# A nanobody against a helical patch on a FadR/GntR regulator

A tyrosine sits in the middle of this site, with a methionine and an isoleucine about one helical turn along and arginines on a neighbouring helix. The target is a FadR/GntR family transcriptional regulator from an unclassified Pantoea, possibly just one domain of it, and the binder is a nanobody. Every structure and outcome here is computed, and none has been measured.

Target: MAFREAIEPQAARLAALHATQAQRTELSLLFREMIAVCAASKFDLARWLEADSAFHRLIFHSTDNCFYIPFGNLLETIFKCFFTWPSSAQDIFLDEHRKIYEAIMIGDADAAHRASMNLMLNSTQPRL

Starting nanobody: EVQLVESGGGLVQAGGSLRLSCVASGITLEDSINAWYRQPPGNERDWVATIIGDRIGYADSVKGRFTVSRDNAKNTLYLQMNSLEPEDTATYYCWDDFNIIWGQGTLVTVSS

Structure prediction before any mutation:
């Protein structure tokens, strides 16, 4: 059972409630970058990992909560150290990120929580 | 060329109603995520409402009083504002996510 399952869905919920206009705009730009990486004729894993890390970090920073902001920075570091190769699940990851993004954009805290939990649970992280 | 043109702002008494319009050109609103934001005098721009397809979300401060709708045939986003309060005084902005653009804003002033 990952520590992330306790923390990340709640961060998404809080972001849906508290994200500023600037943070919502930045989230939109990050999600557009994720789309662009997936649409490119050659998949660039490094660009994907950078966009994914920034997306999740921004969600923690958008909680307006001093407890969650440091965890966003910590989780990014842990992901870079222990992140597995995700190439077999990329379309599922994009769609699950889209659901989190859209829930935050419409301010639906319950949907944001569910979408983040689904990403965590449905993500089979193959180790390379 | 993508443009968002807002209209319908003005002065209204507390308890009154106002309907804002945002006409889009160069894009199809149905294919995008659209939102209303407002900037009260001297404050940051605050989220008001977002529409994605047939899903709509509202900020708690306006829920039950404001209604977002979209007329796809006219390519127009609307904000119906009822039971207006002096705290609703702000410049209201239309936003399109897909193109990352803002309208120029329309001023709403609610007098007591």
């Amino acid at each position: 059972m990952a520590f992330r399952e306790a923390i990340e869905p709640q961060a998404a919920r809080l972001a849906a409630l508290h994200a500023t206009q600037a943070q919502r705009t930045e989230l939109s730009l990050l999600f557009r970058e994720m789309i662009a990486v997936c649409a490119a004729s050659k998949f660039d894993l490094a660009r994907w990992l950078e966009a994914d890390s920034a997306f999740h970090r921004l969600i923690f920073h958008s909680t307006d909560n001093c407890f969650y902001i440091p965890f966003g920075n910590l989780l990014e570091t842990i992901f870079k150290c222990f992140f597995t190769w995700p190439s077999s699940a990329q379309d599922i990851f994009l769609d699950e990120h889209r659901k989190i993004y859209e829930a935050i954009m419409i301010g639906d805290a319950d949907a944001a929580h569910r979408a983040s939990m689904n990403l965590m649970l449905n993500s089979t992280q193959p180790r390379l | 060329e993508v443009q968002l043109v807002e209209s319908g702002g003005g002065l209204v008494q507390a308890g009154g109603s106002l309907r804002l319009s945002c006409v889009a050109s160069g894009i199809t609103l149905e294919d995008s995520i659209n939102a209303w934001y407002r900037q009260p005098p001297g404050n940051e721009r605050d989220w008001v409402a977002t529409i994605i397809g047939d899903r709509i979300g509202y900020a708690d401060s306006v829920k039950g009083r404001f209604t977002v709708s979209r007329d796809n045939a006219k390519n127009t986003l609307y904000l119906q504002m009822n039971s207006l309060e002096p705290e609703d005084t702000a410049t209201y902005y239309c936003w399109d996510d897909f193109n990352i653009i803002w309208g120029q804003g329309t001023l709403v002033t609610v007098s007591s």

Numbering runs sequentially along each chain and follows no antibody scheme. In the starting model, the binder's CDR1 touches the target's Y101, and CDR2 covers the target's E102, M105 and I106. CDR3 reaches the target's S28, L29 and R32, while the framework rests on the target's Q21, R24, I106 and G107.

Each mutant is compared with the parent sequence, meaning the best design so far. All changes are in the binder.

## CDR1 and the tyrosine

The first change is I33F, and the binder's predicted hold on the target is neither tighter nor looser. Isoleucine packs against the target's Y101, and the larger phenylalanine does the same while also reaching M105. There seems to be room for a ring, but the extra contact brings no clear gain, so the parent sequence stays.

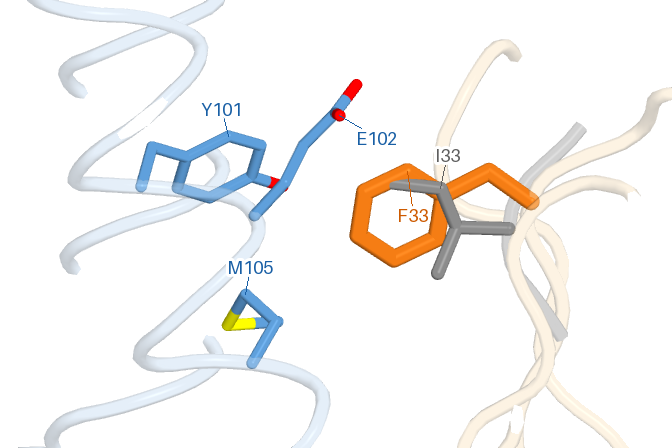
I33F beside the target's Y101, E102 and M105, with the old side chain in gray, the new one in orange and target residues in blue. Only one of the repeated predictions is pictured each time, with dashes for its possible hydrogen bonds; the description keeps to bonds found in a majority of the models.

## CDR2 and the surface around I106

The likely effect of I52N is that binding gets much weaker. The binder's I52 lies against the target's E102 and I106, and with asparagine there the model finds no reliable pose. A polar amide is probably a poor replacement for a hydrocarbon covering I106.

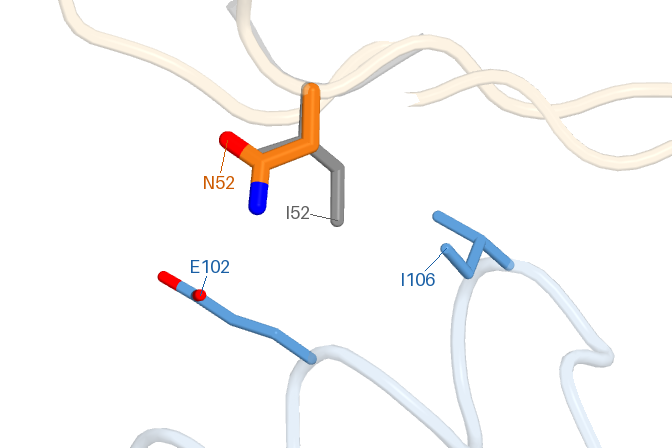
I52N with the target's E102 and I106.

G57I is predicted to destabilize the complex severely. The binder's glycine only grazes the target's I106, yet the isoleucine mutant has no convincing placement. There may be no room for a side chain, or the loop may need glycine's backbone freedom.

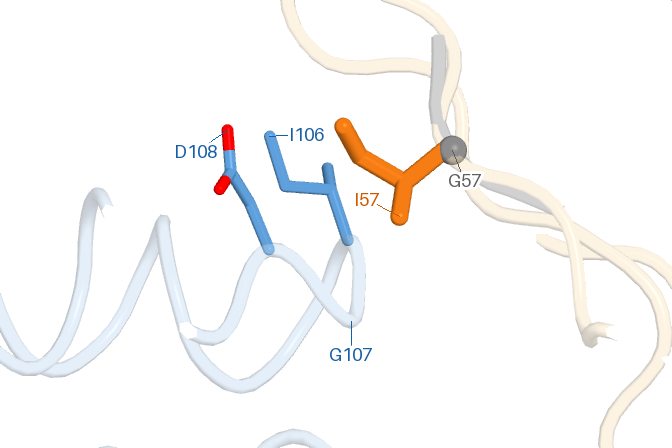
G57I overlaid on the parent's pose, near the target's I106, G107 and D108.

With G57F, the modelled hold is far looser. A flat ring next to the target's I106 does no better than a branched chain, and the pose is again uncertain. Both results suggest that this position needs to stay small.

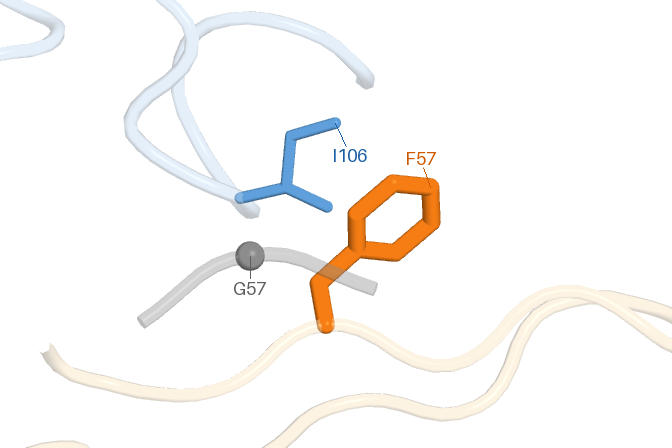
G57F with the target's I106.

Y58Q is expected to make binding neither stronger nor weaker. Tyrosine and glutamine both just brush the target's I106, so the ring of this CDR2 residue seems to contribute little. The change is not kept.

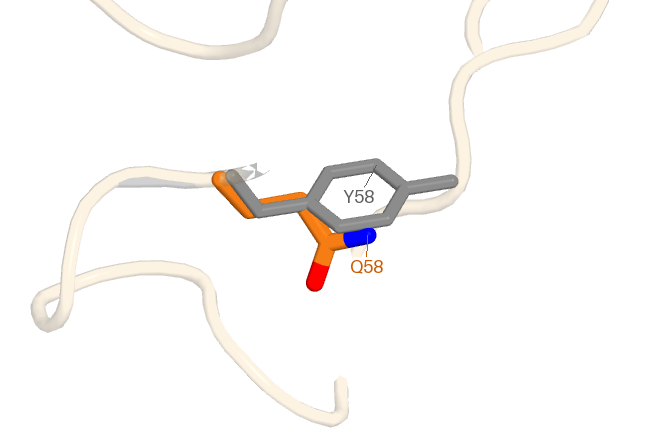
Y58Q, with no target residue close enough to be drawn.

## CDR2 and CDR3 across the two helices

Together, T50Q and I100N greatly destabilize the predicted complex, leaving no dependable pose. In the parent, T50 in CDR2 hydrogen-bonds to the backbone of the target's M105 and packs on M105 and I106. The binder's I100, in CDR3, lies against the target's L29 and R32. Glutamine may be too long for the first spot, and asparagine offers less greasy surface at the second, but this mutant cannot separate the two effects.

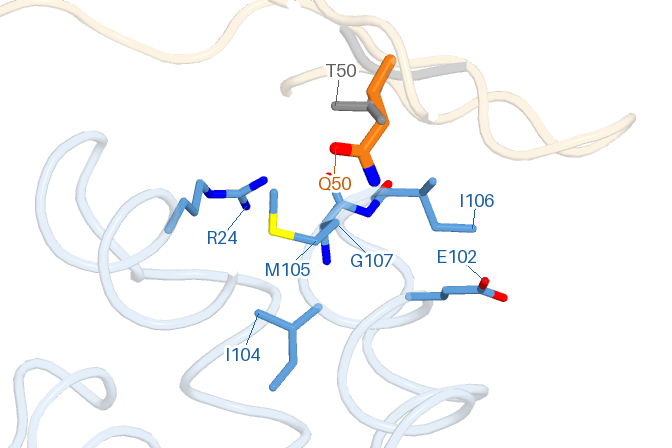
T50Q overlaid on the parent's pose, with target residues including M105, I106 and G107.

The CDR3 pair D97Q and N99Y gives a looser computed hold. The binder's D97 hydrogen-bonds to the target's S28 and Y101, whereas glutamine makes only a backbone hydrogen bond with S28. Position 99 hardly meets the target's R32 as either residue.

Elsewhere, the binder's R55 and F98 gain packing, but its R45, W47 and I100 lose touch with the target's Q21, R24 and R32, respectively. The altered hydrogen bonding is a plausible cause, though neither change is tested alone.

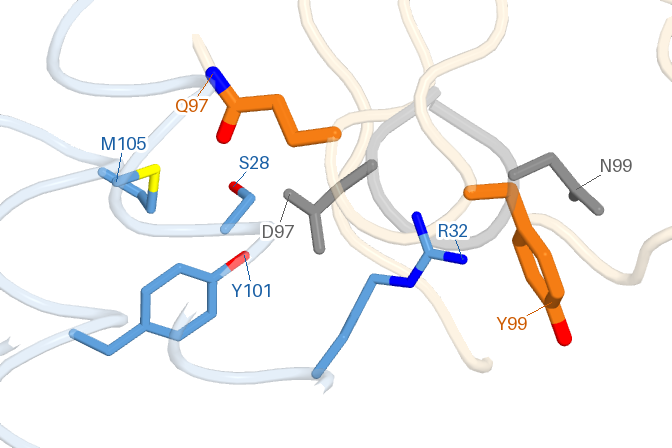
D97Q and N99Y with the target's S28, R32, Y101 and M105.

## CDR2 beside M105 and E102

T50I is likely to make binding much weaker. Like threonine, isoleucine branches close to the backbone, but it is larger and has no hydroxyl for the target's M105 backbone. The model cannot place this mutant with confidence. Along with the earlier glutamine mutant, this suggests that the spot wants a side chain that is both compact and able to hydrogen-bond.

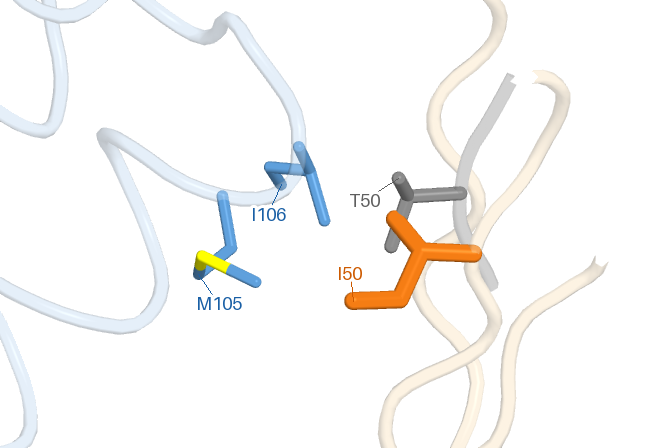
T50I with the target's M105 and I106.

R55T destabilizes the modelled complex. The binder's R55 forms a salt bridge with the target's E102, although it also sits near the like charge of the target's R98. Threonine removes both interactions and only skims the target's I106. The bridge appears to be worth more than the repulsion costs.

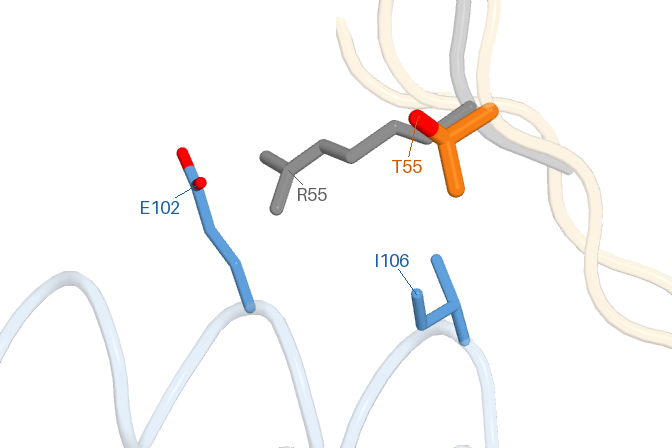
R55T with the target's E102 and I106.

Combining R55L with F98L loosens the predicted hold. Leucine at 55 packs on the target's I106 but cannot pair with E102. In CDR3, leucine at 98 keeps the backbone hydrogen bond to the target's R32, while the framework's R45 loses contact with the target's Q21. The missing salt bridge is the natural suspect, given R55T, but F98L may contribute.

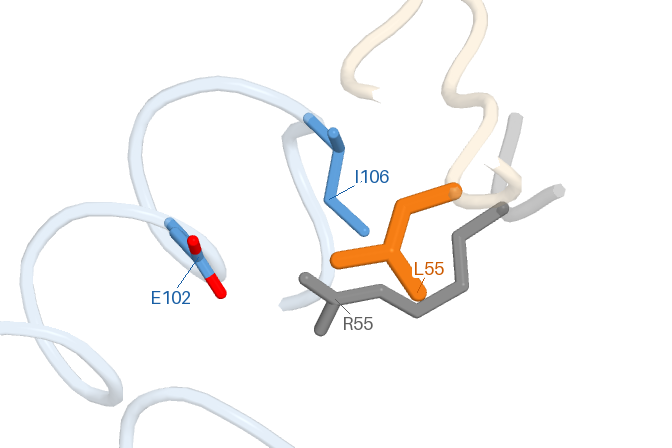
R55L with the target's E102 and I106.

## Around Y101 and E102

The expected effect of I33Q is stronger binding. Glutamine keeps isoleucine's packing against the target's Y101 and adds a hydrogen bond to it, while the binder's D97 loses its own bond to that tyrosine. Tyrosine offers both a ring and a hydroxyl, which may suit a side chain with a carbon stem and a polar tip. This mutant becomes the parent sequence.

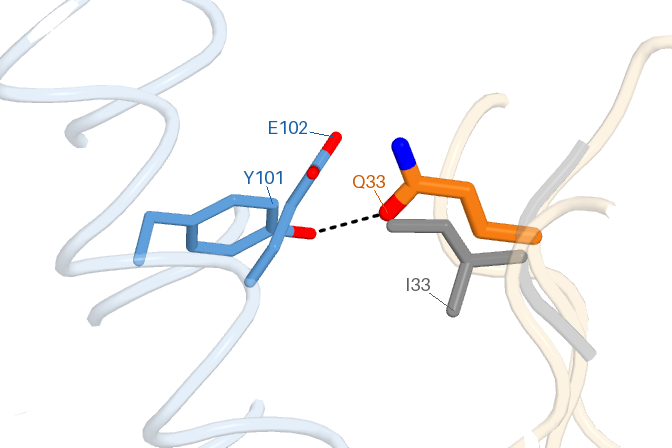
I33Q with the target's Y101 and E102.

I52D is computed to destabilize the complex badly, and no credible pose emerges. It removes the packing on the target's E102 and I106 and would put a negative charge beside that glutamate. Since neutral asparagine also fares poorly, the loss of hydrophobic contact is probably the shared problem.

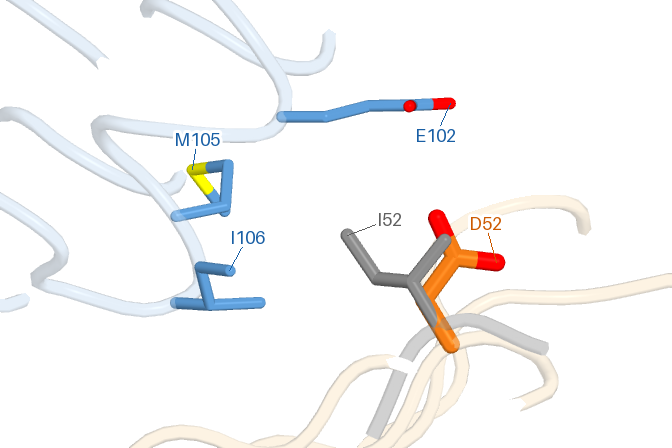
I52D overlaid on the parent's pose, with the target's E102, M105 and I106.

## The flanking loops, CDR3 and CDR2

With I100E, the predicted hold is tighter. In this parent, the binder's I100 packs only on the target's L29. Glutamate keeps that contact, lies along the target's R32 and forms a salt bridge with it. The binder's Q33 also gains packing on the target's M105, and its W95 on the target's S28 and M105.

Glutamate seems well matched to this spot, with a stem for the leucine and a charge for the arginine. I100E joins I33Q in the parent sequence.

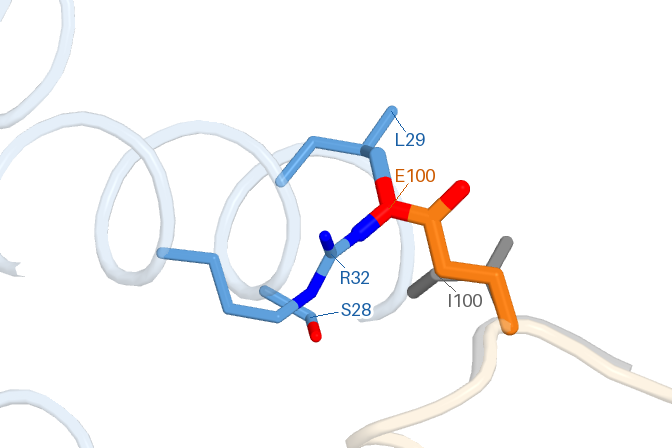
I100E with the target's S28, L29 and R32.

D54E is likely to leave binding about as strong as before. Neither acid makes lasting contact with the target from this part of CDR2, so the extra length has nothing obvious to act on. The parent keeps D54.

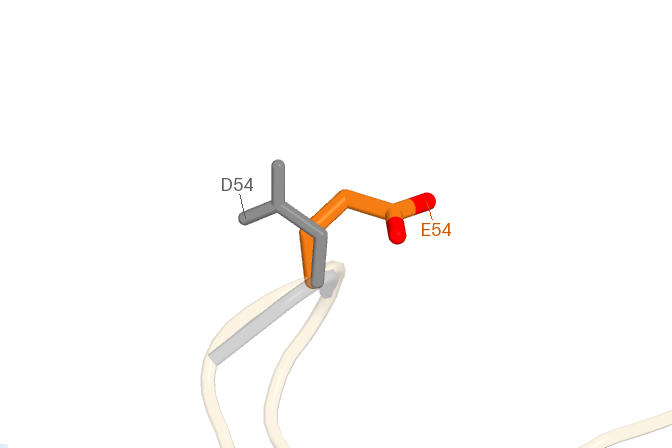
D54E, with no target residue near enough to be shown.

D97F destabilizes the predicted complex. In this parent, the binder's D97 has a backbone hydrogen bond with the target's R32 and once more bonds to Y101. Phenylalanine trades these for packing on the target's R24, T25, S28 and M105, and the pose shifts.

The binder's I52 and F98 pick up contacts, but its Q33, Y37 and R45 lose theirs with the target's M105, R24 and Q21, respectively. Both replacements tried for D97 lose the bond to Y101 and disturb the framework contacts, which suggests that the short acid helps seat the nanobody.

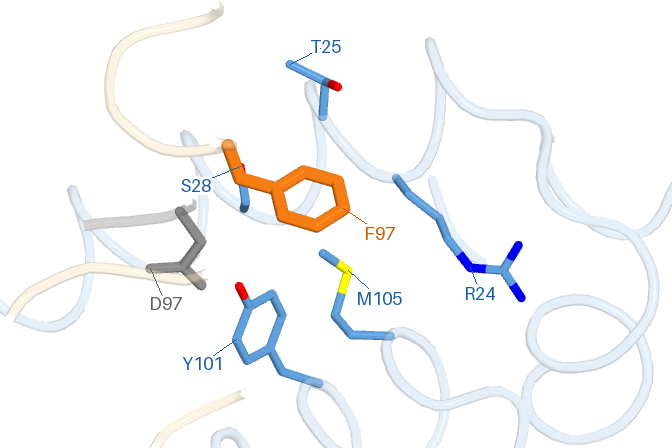
D97F with the target's R24, T25, S28, Y101 and M105.

After I56T, the modelled hold is essentially the same. This CDR2 position has no persistent contact with the target as either residue, which probably explains the indifference. The change is not carried forward.

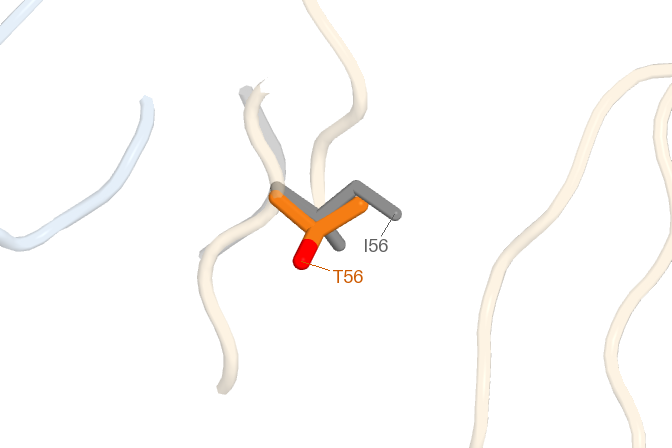
I56T, with no target residue within drawing range.

## CDR1 and its neighbouring loops

Making Q33I and F98T together is expected to strengthen binding. Restoring isoleucine gives up the hydrogen bond to the target's Y101 and the contact with M105, leaving only packing on Y101. Position 98 barely reaches the target's R32, either before or after.

The contacts do not explain this gain, and neither change can take the credit alone, especially as glutamine was preferred at 33 in an earlier background. Both changes enter the parent sequence.

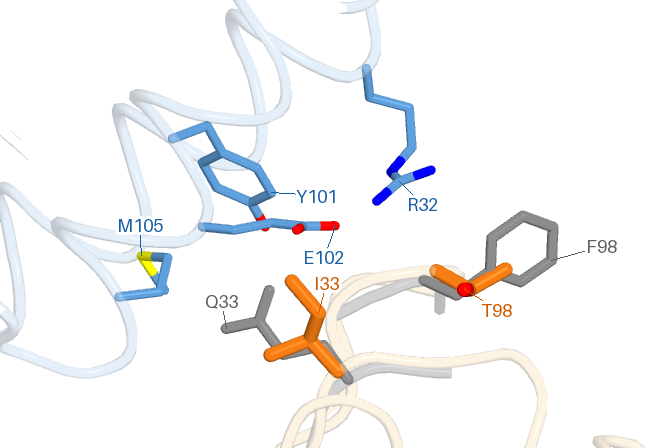
Q33I and F98T with the target's R32, Y101, E102 and M105.

I33L with G57I is predicted to destabilize the complex sharply. The parent's I33 packs on the target's Y101 and its G57 grazes the target's I106, but the mutant has no trustworthy pose. G57I alone had the same effect earlier, so this says little about leucine at 33.

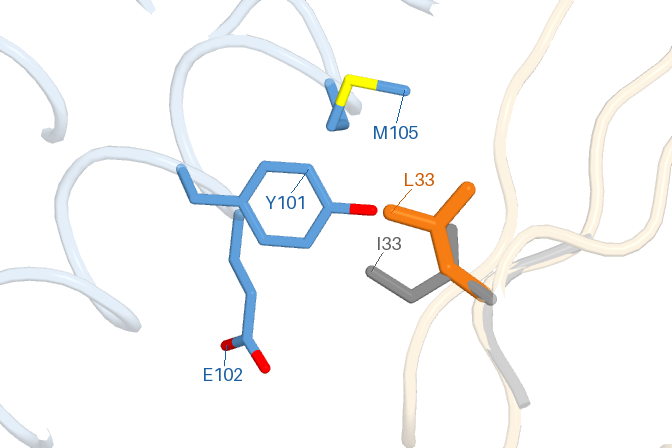
I33L overlaid on the parent's pose, with the target's Y101, E102 and M105.

## The interface as a whole

The best design is the one produced by Q33I with F98T. Because position 33 has returned to isoleucine, it differs from the start only by F98T and I100E. It is predicted to bind far better than the starting nanobody, and its interface is modelled with confidence.

Best design: EVQLVESGGGLVQAGGSLRLSCVASGITLEDSINAWYRQPPGNERDWVATIIGDRIGYADSVKGRFTVSRDNAKNTLYLQMNSLEPEDTATYYCWDDTNEIWGQGTLVTVSS

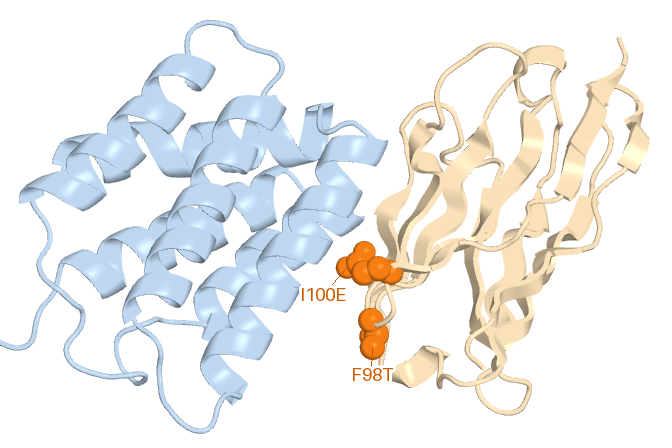
The whole final complex, with the target in pale blue, the binder in pale orange and the side chains that differ from the start as orange spheres.

In CDR2, the predictions favor a close fit over the target's M105 and I106. That means a small hydrogen-bonding threonine at binder position 50, a hydrophobic isoleucine at 52 and glycine at 57. They also favor a positive charge at 55 to pair with the target's E102.

In CDR3, they favor a short acid at 97 to bond with the target's Y101, and glutamate at 100, which in the best design meets the target's S28, L29 and R32. Threonine at 98 belongs to the best combination, though its role is unclear. The binder's Y37, R45, W47, W95 and W102 complete the interface, but none of them was varied.

Position 33 is more forgiving, with isoleucine, phenylalanine and glutamine all packing on the target's Y101, and the changes tried at 54, 56 and 58 make little difference. What the predictions disfavor is extra bulk at 50, 57 or 97, a short polar side chain at 52, and giving up the salt bridge at 55.